# Designing a nanobody against a Neisseriaceae YbjN domain-containing protein

Target, a YbjN domain-containing protein from Neisseriaceae (possibly one domain of it): MANNAESTKKAITLYLNKKSLKYKYDEEINCFVLGFSNRNKPDVNFKLTISIQEDGDFIQFFSILKLHSSCNKIQESLFNENLTKKLIKWTILQEEKTAICFVDIFIDEEEEISYRKIDRALKTIQSSINSLTNLFLFD

Starting nanobody (VHH): EVQLVESGGGLVQPGRSLTLSCAASGSIESDDIMGWYRQAPGKQRELVAAILAVLTKYADSVKGRFTISRDNAKNSIYLQMNSLRPEDTALYYCARIDFDDGVNYYWGQGTQVTVSS

The site lies mostly on strands. The target offers an acidic edge at D26 and E28, flanked by K24, I29 and V33, and a hydrophobic patch at F62, I64 and I100, with further charges at K47 and E96. Numbering is sequential along each chain and follows no antibody scheme. Every structure and binding outcome here is computed, not measured.

## Round 1

The first replacement is F to E at position 99, in CDR3, where the ring rests against target K24, D26 and V33. This variant is predicted to lose affinity, and the parent sequence stays. No reliable bound arrangement emerges. Losing the ring and placing a negative charge near target D26 are both plausible costs.

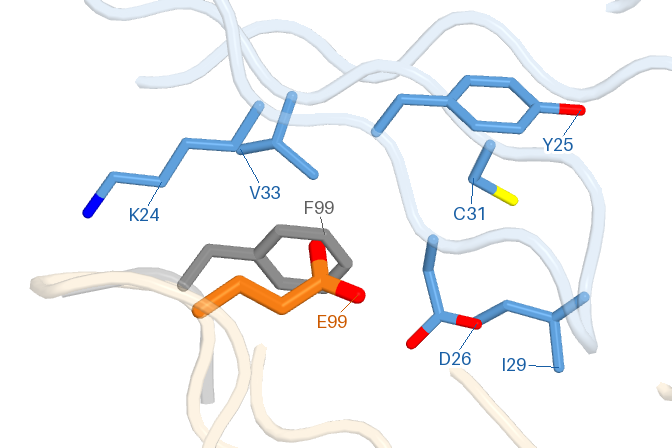
F to E at binder position 99, with the old side chain gray, the new one orange, and target residues including K24, D26 and V33 blue. Only one of the repeated predictions is pictured each time, with dashes for its possible hydrogen bonds; the discussion ignores those that don't recur across predictions.

## Round 2

I to L at position 97 alters a CDR3 residue lying against target I29. The predicted call is no difference, so the parent sequence stands. Leucine touches target I29 and D26, while contacts elsewhere rearrange. The position appears to accept either of these similar hydrophobic shapes.

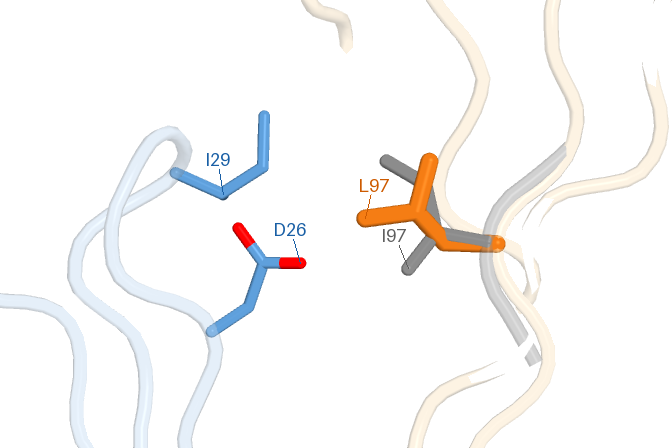
I to L at binder position 97, with target D26 and I29.

## Round 3

Y to W at position 105 replaces a CDR3 tyrosine that leans on target D26 and hydrogen-bonds to both D26 and E28. Our model suggests that this hinders recognition of the target, and it is dropped. The variant cannot be placed with confidence. The bulkier ring, lacking a hydroxyl, probably suits the acidic pair less well.

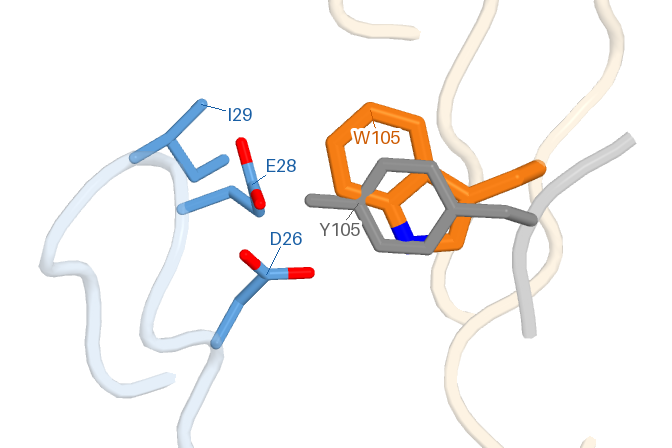
Y to W at binder position 105, with target D26, E28 and I29.

## Round 4

This round combines S to Q at position 30, F to Q at position 99 and G to W at position 102. Binder S30, in CDR1, grazes target I64, E96 and T98. In CDR3, F99 covers target K24, D26 and V33, and G102 brushes target K24.

The variant loses predicted affinity and is set aside. With no dependable complex to inspect, removal of the binder's F99 ring is a suspect, but the three effects cannot be separated.

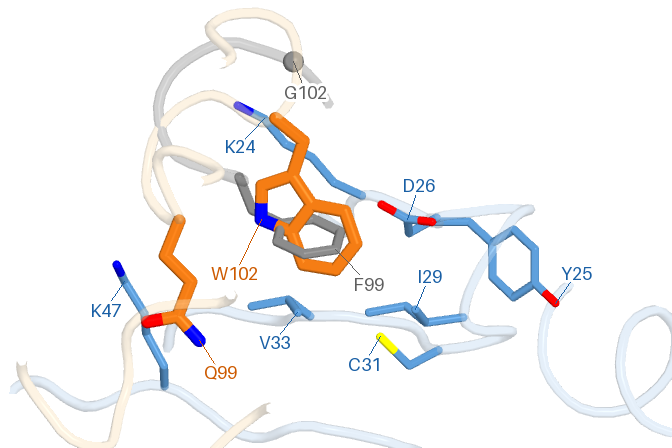
F to Q at binder position 99 and G to W at 102, with target residues including K24, D26, V33 and K47.

## Round 5

CDR3 takes F to Y at position 99, V to I at position 103 and Y to W at position 105. All three old residues touch target D26. The computed call is far worse, and the parent sequence stays. No trustworthy arrangement is found. The tryptophan is already unfavorable alone, and enlarging its neighbors may add crowding.

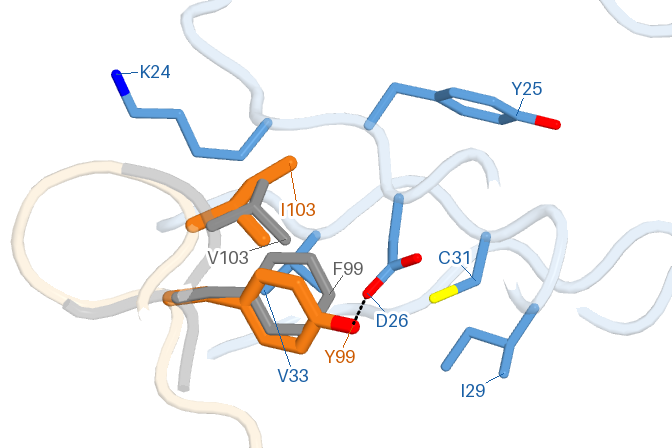
F to Y at binder position 99 and V to I at 103, with target residues including K24, D26 and V33.

## Round 6

E to F at position 29 replaces a CDR1 glutamate that forms a salt bridge with target K66. Our model suggests that recognition is essentially unaffected, and the parent sequence is retained. The phenylalanine finds no lasting partner, so the bridge probably contributes little.

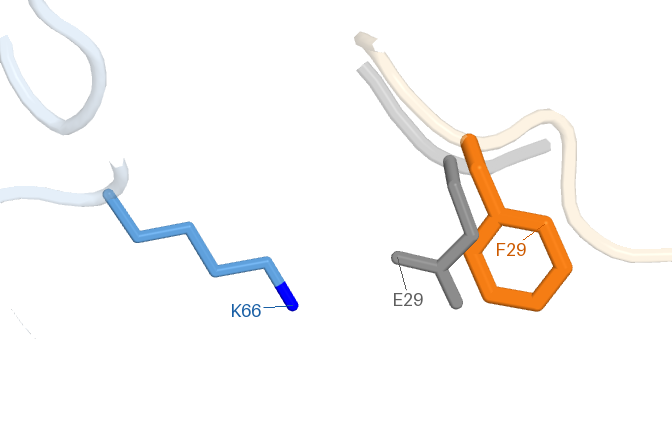
E to F at binder position 29, with target K66.

## Round 7

The replacements are V to K at position 103 and Y to K at position 105. Both old residues rest on target D26, and the tyrosine hydrogen-bonds to target D26 and E28. The variant gains predicted affinity and becomes the parent sequence.

Binder K105 forms salt bridges with both acids, while K103 makes no stable contact. Binder N104 also gains a hydrogen bond to target D26. Charge complementarity with the acidic edge is the likely reason, although neither lysine is tested alone.

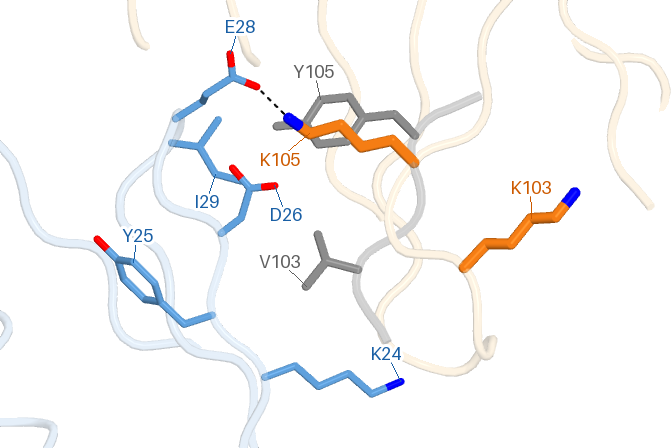
Y to K at binder position 105 and V to K at 103, with target residues including K24, D26 and E28.

## Round 8

L to V at position 52 shortens a CDR2 side chain that sits against target F62. The predicted call is better, and valine is carried forward.

Valine touches target F62 and I64. Binder A50 and A53 now reach target I29 and I100 respectively, and framework R45 pairs with target E28, though binder I33 and K57 leave target I29. A more compact residue may let CDR2 settle closer to the hydrophobic patch.

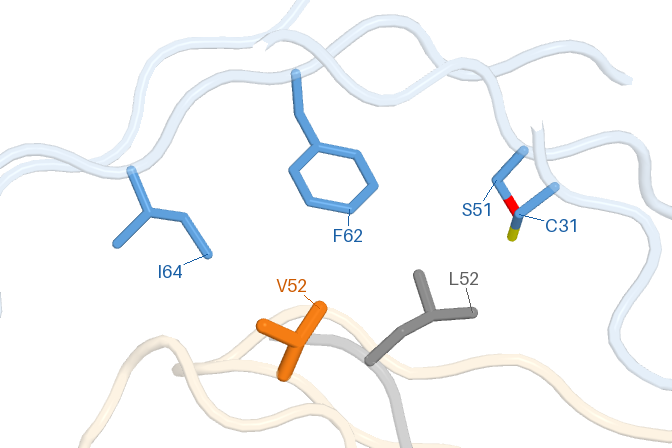
L to V at binder position 52, with target C31, S51, F62 and I64.

## Round 9

V to D at position 52 replaces the valine lying on target F62 and I64. Our model suggests that this hinders recognition, so valine stays. Aspartate only skims those residues, and the contacts just gained by binder R45, A50 and A53 disappear. Holding a charge beside a hydrophobic patch probably costs more than new CDR1 contacts with target K47 and T98 return.

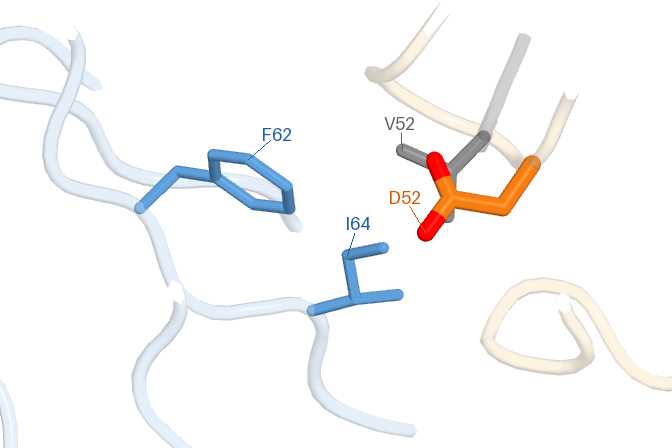
V to D at binder position 52, with target F62 and I64.

## Round 10

This round makes V to F at position 52, F to M at position 99 and G to R at position 102. Binder V52 contacts target F62 and I64, and binder G102 has no regular partner. Binder F99 spans target K24, Y25, D26 and V33, with a backbone hydrogen bond to K24. The variant is predicted to lose a great deal of affinity and is discarded.

The nanobody shifts on the target. Its F52 meets target T49 and F62, its M99 keeps only target D26 and V33, and its R102 finds nothing to hold. Extra bulk in CDR2 and reduced CDR3 packing could both contribute.

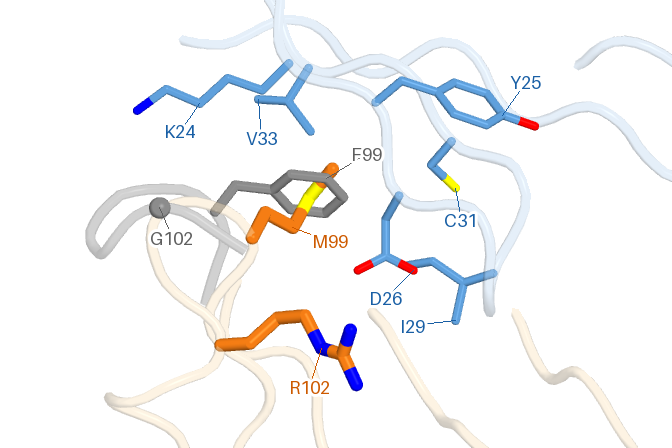
F to M at binder position 99 and G to R at 102, with target residues including K24, Y25, D26 and V33.

## Round 11

The replacements are V to I at position 52, A to L at position 53 and K to I at position 103. The valine touches target F62 and I64, the alanine touches target I100, and the lysine is unengaged. The computed call is worse, and none is kept.

Binder I52 retains the valine's partners, L53 spreads over target I64, L93, E96 and I100, and binder I103 meets target K24, Y25 and D26. However, binder S30 loses target E96 and T98, and binder F99 loses its packing against target K24. The added hydrophobic bulk may displace neighboring contacts.

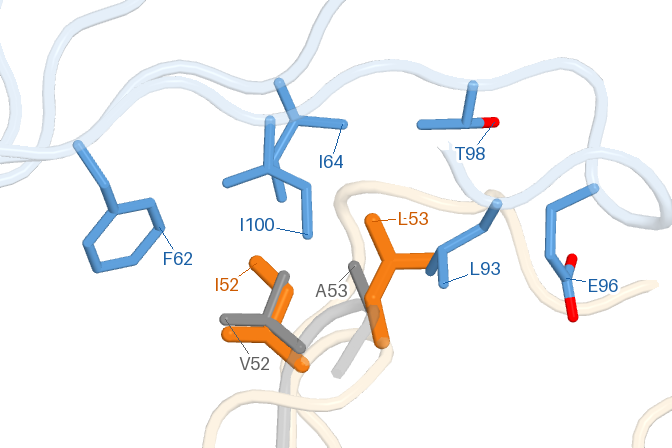
A to L at binder position 53 and V to I at 52, with target residues including F62, I64, L93 and I100.

## Round 12

This round combines E to A at position 29, V to N at position 52 and K to V at position 103. Of the old residues, only the valine consistently touches the target, at F62 and I64. Our model suggests that the combination enhances recognition, and it becomes the parent sequence.

Binder A29 stays free, N52 lightly touches target F62 and I64, and the restored binder V103 lies against target K24 and D26. Binder D31 gains a salt bridge with target K47, while binder R45 loses its bridge to target E28. Renewed CDR3 packing and a compact, neutral residue at 52 may help, but no single replacement can take the credit.

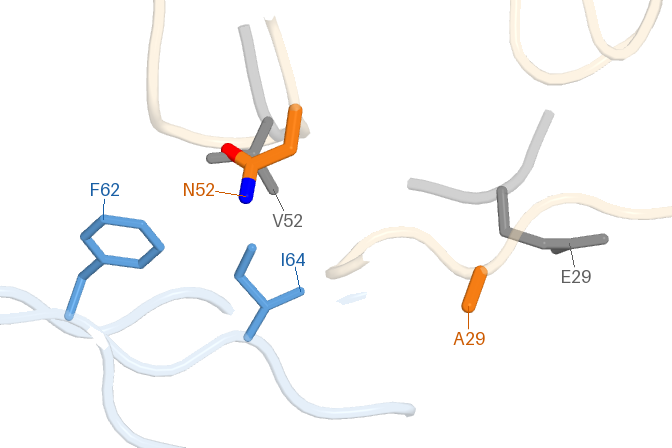
V to N at binder position 52 and E to A at 29, with target F62 and I64.

## Round 13

The replacements are V to I at position 54, I to L at position 97 and F to R at position 99. The CDR2 valine covers target F62, I64 and I100, the isoleucine grazes target D26 and I29, and the phenylalanine rests on target D26 and V33. The variant loses predicted affinity and is not retained.

Binder I54 contacts target Q60, F62, I100 and F102, and binder L97 meets target I29. The arginine merely brushes target K47. Loss of the ring at 99 is again a plausible cause, though altered CDR2 packing may matter too.

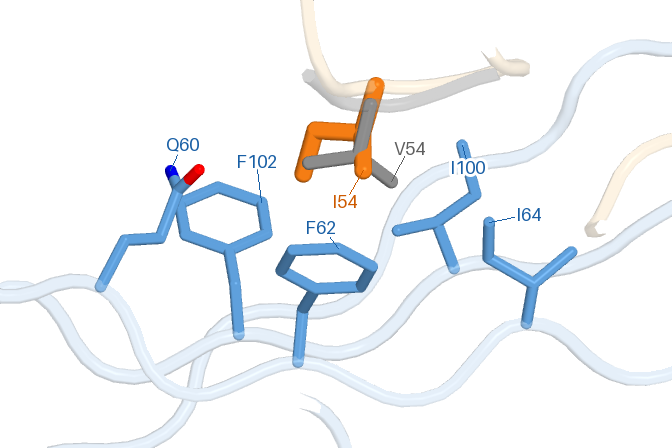
V to I at binder position 54, with target Q60, F62, I64, I100 and F102.

## Round 14

N to S at position 52 trims a residue in light contact with target F62 and I64. The predicted call is far worse, so asparagine stays. Serine makes no persistent contact. It may be too small to support the loop, but the contacts alone do not explain so large a drop.

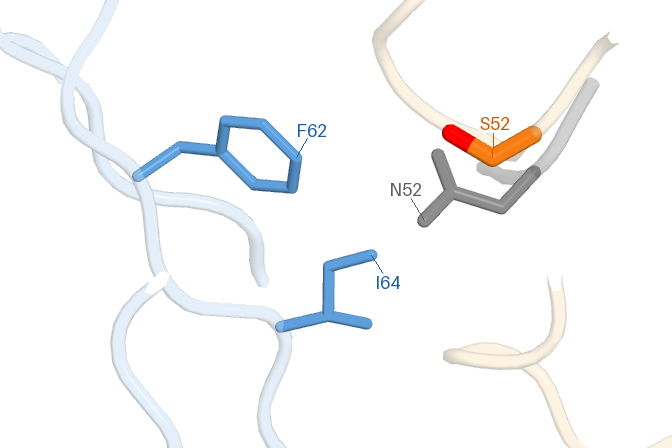
N to S at binder position 52, with target F62 and I64.

## Round 15

S to L at position 30 replaces a CDR1 serine that hydrogen-bonds to target E96. Our model suggests little effect on recognition, and the parent sequence stands. Leucine lies against target E96 and T98, perhaps making up in packing for the lost hydrogen bond.

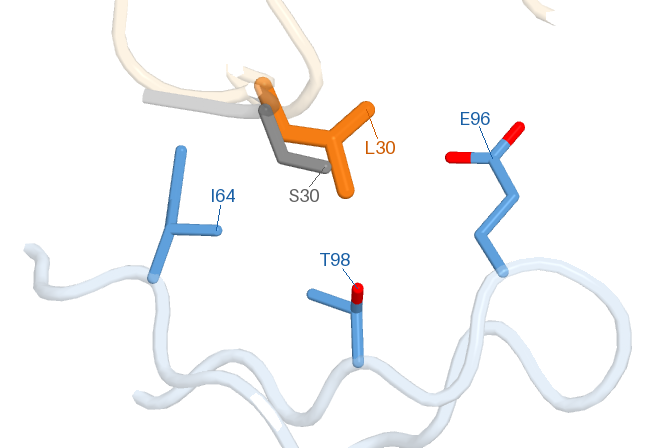
S to L at binder position 30, with target I64, E96 and T98.

## Final design

The best design comes from round 12: EVQLVESGGGLVQPGRSLTLSCAASGSIASDDIMGWYRQAPGKQRELVAAINAVLTKYADSVKGRFTISRDNAKNSIYLQMNSLRPEDTALYYCARIDFDDGVNKYWGQGTQVTVSS

It differs from the start by E to A at position 29, L to N at position 52 and Y to K at position 105. It is predicted to bind far better than the starting nanobody, with a confidently modelled interface.

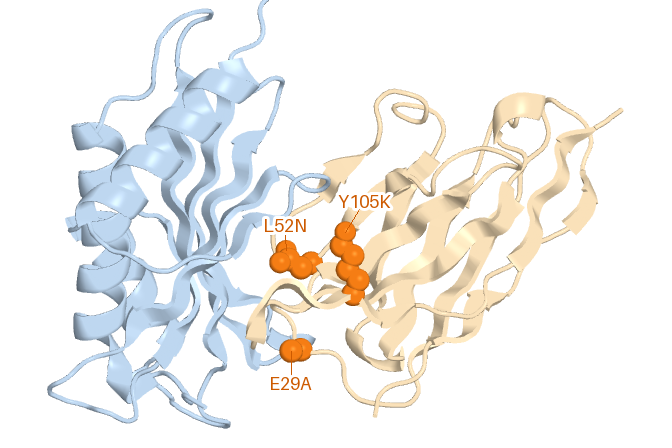
The final complex, with the target pale blue, the binder pale orange and side chains that differ from the start as orange spheres.

## What this target wants

At the acidic edge, the predictions favor binder K105 bridging target D26 and E28, with binder F99 and V103 packed alongside. Tryptophan at 105 is disfavored. Every variant that replaces F99 fares worse, although only glutamate is tested alone.

At the target's F62, I64 and I100 patch and at its I29, the predictions favor small to medium hydrophobic CDR2 residues: A50, A53, V54 and L55. Binder position 52 appears to need a compact, uncharged side chain, either valine or, in the final combination, asparagine. Aspartate and serine are best avoided there, and larger residues bring no predicted benefit in the variants tried.

Around these regions, binder D31 and D100 pair with target K47, and binder S30 and R70 engage target E96. Binder positions 29, 30 and 97 tolerate the single replacements tested. Overall, the predictions favor matched charge and close fit over added bulk.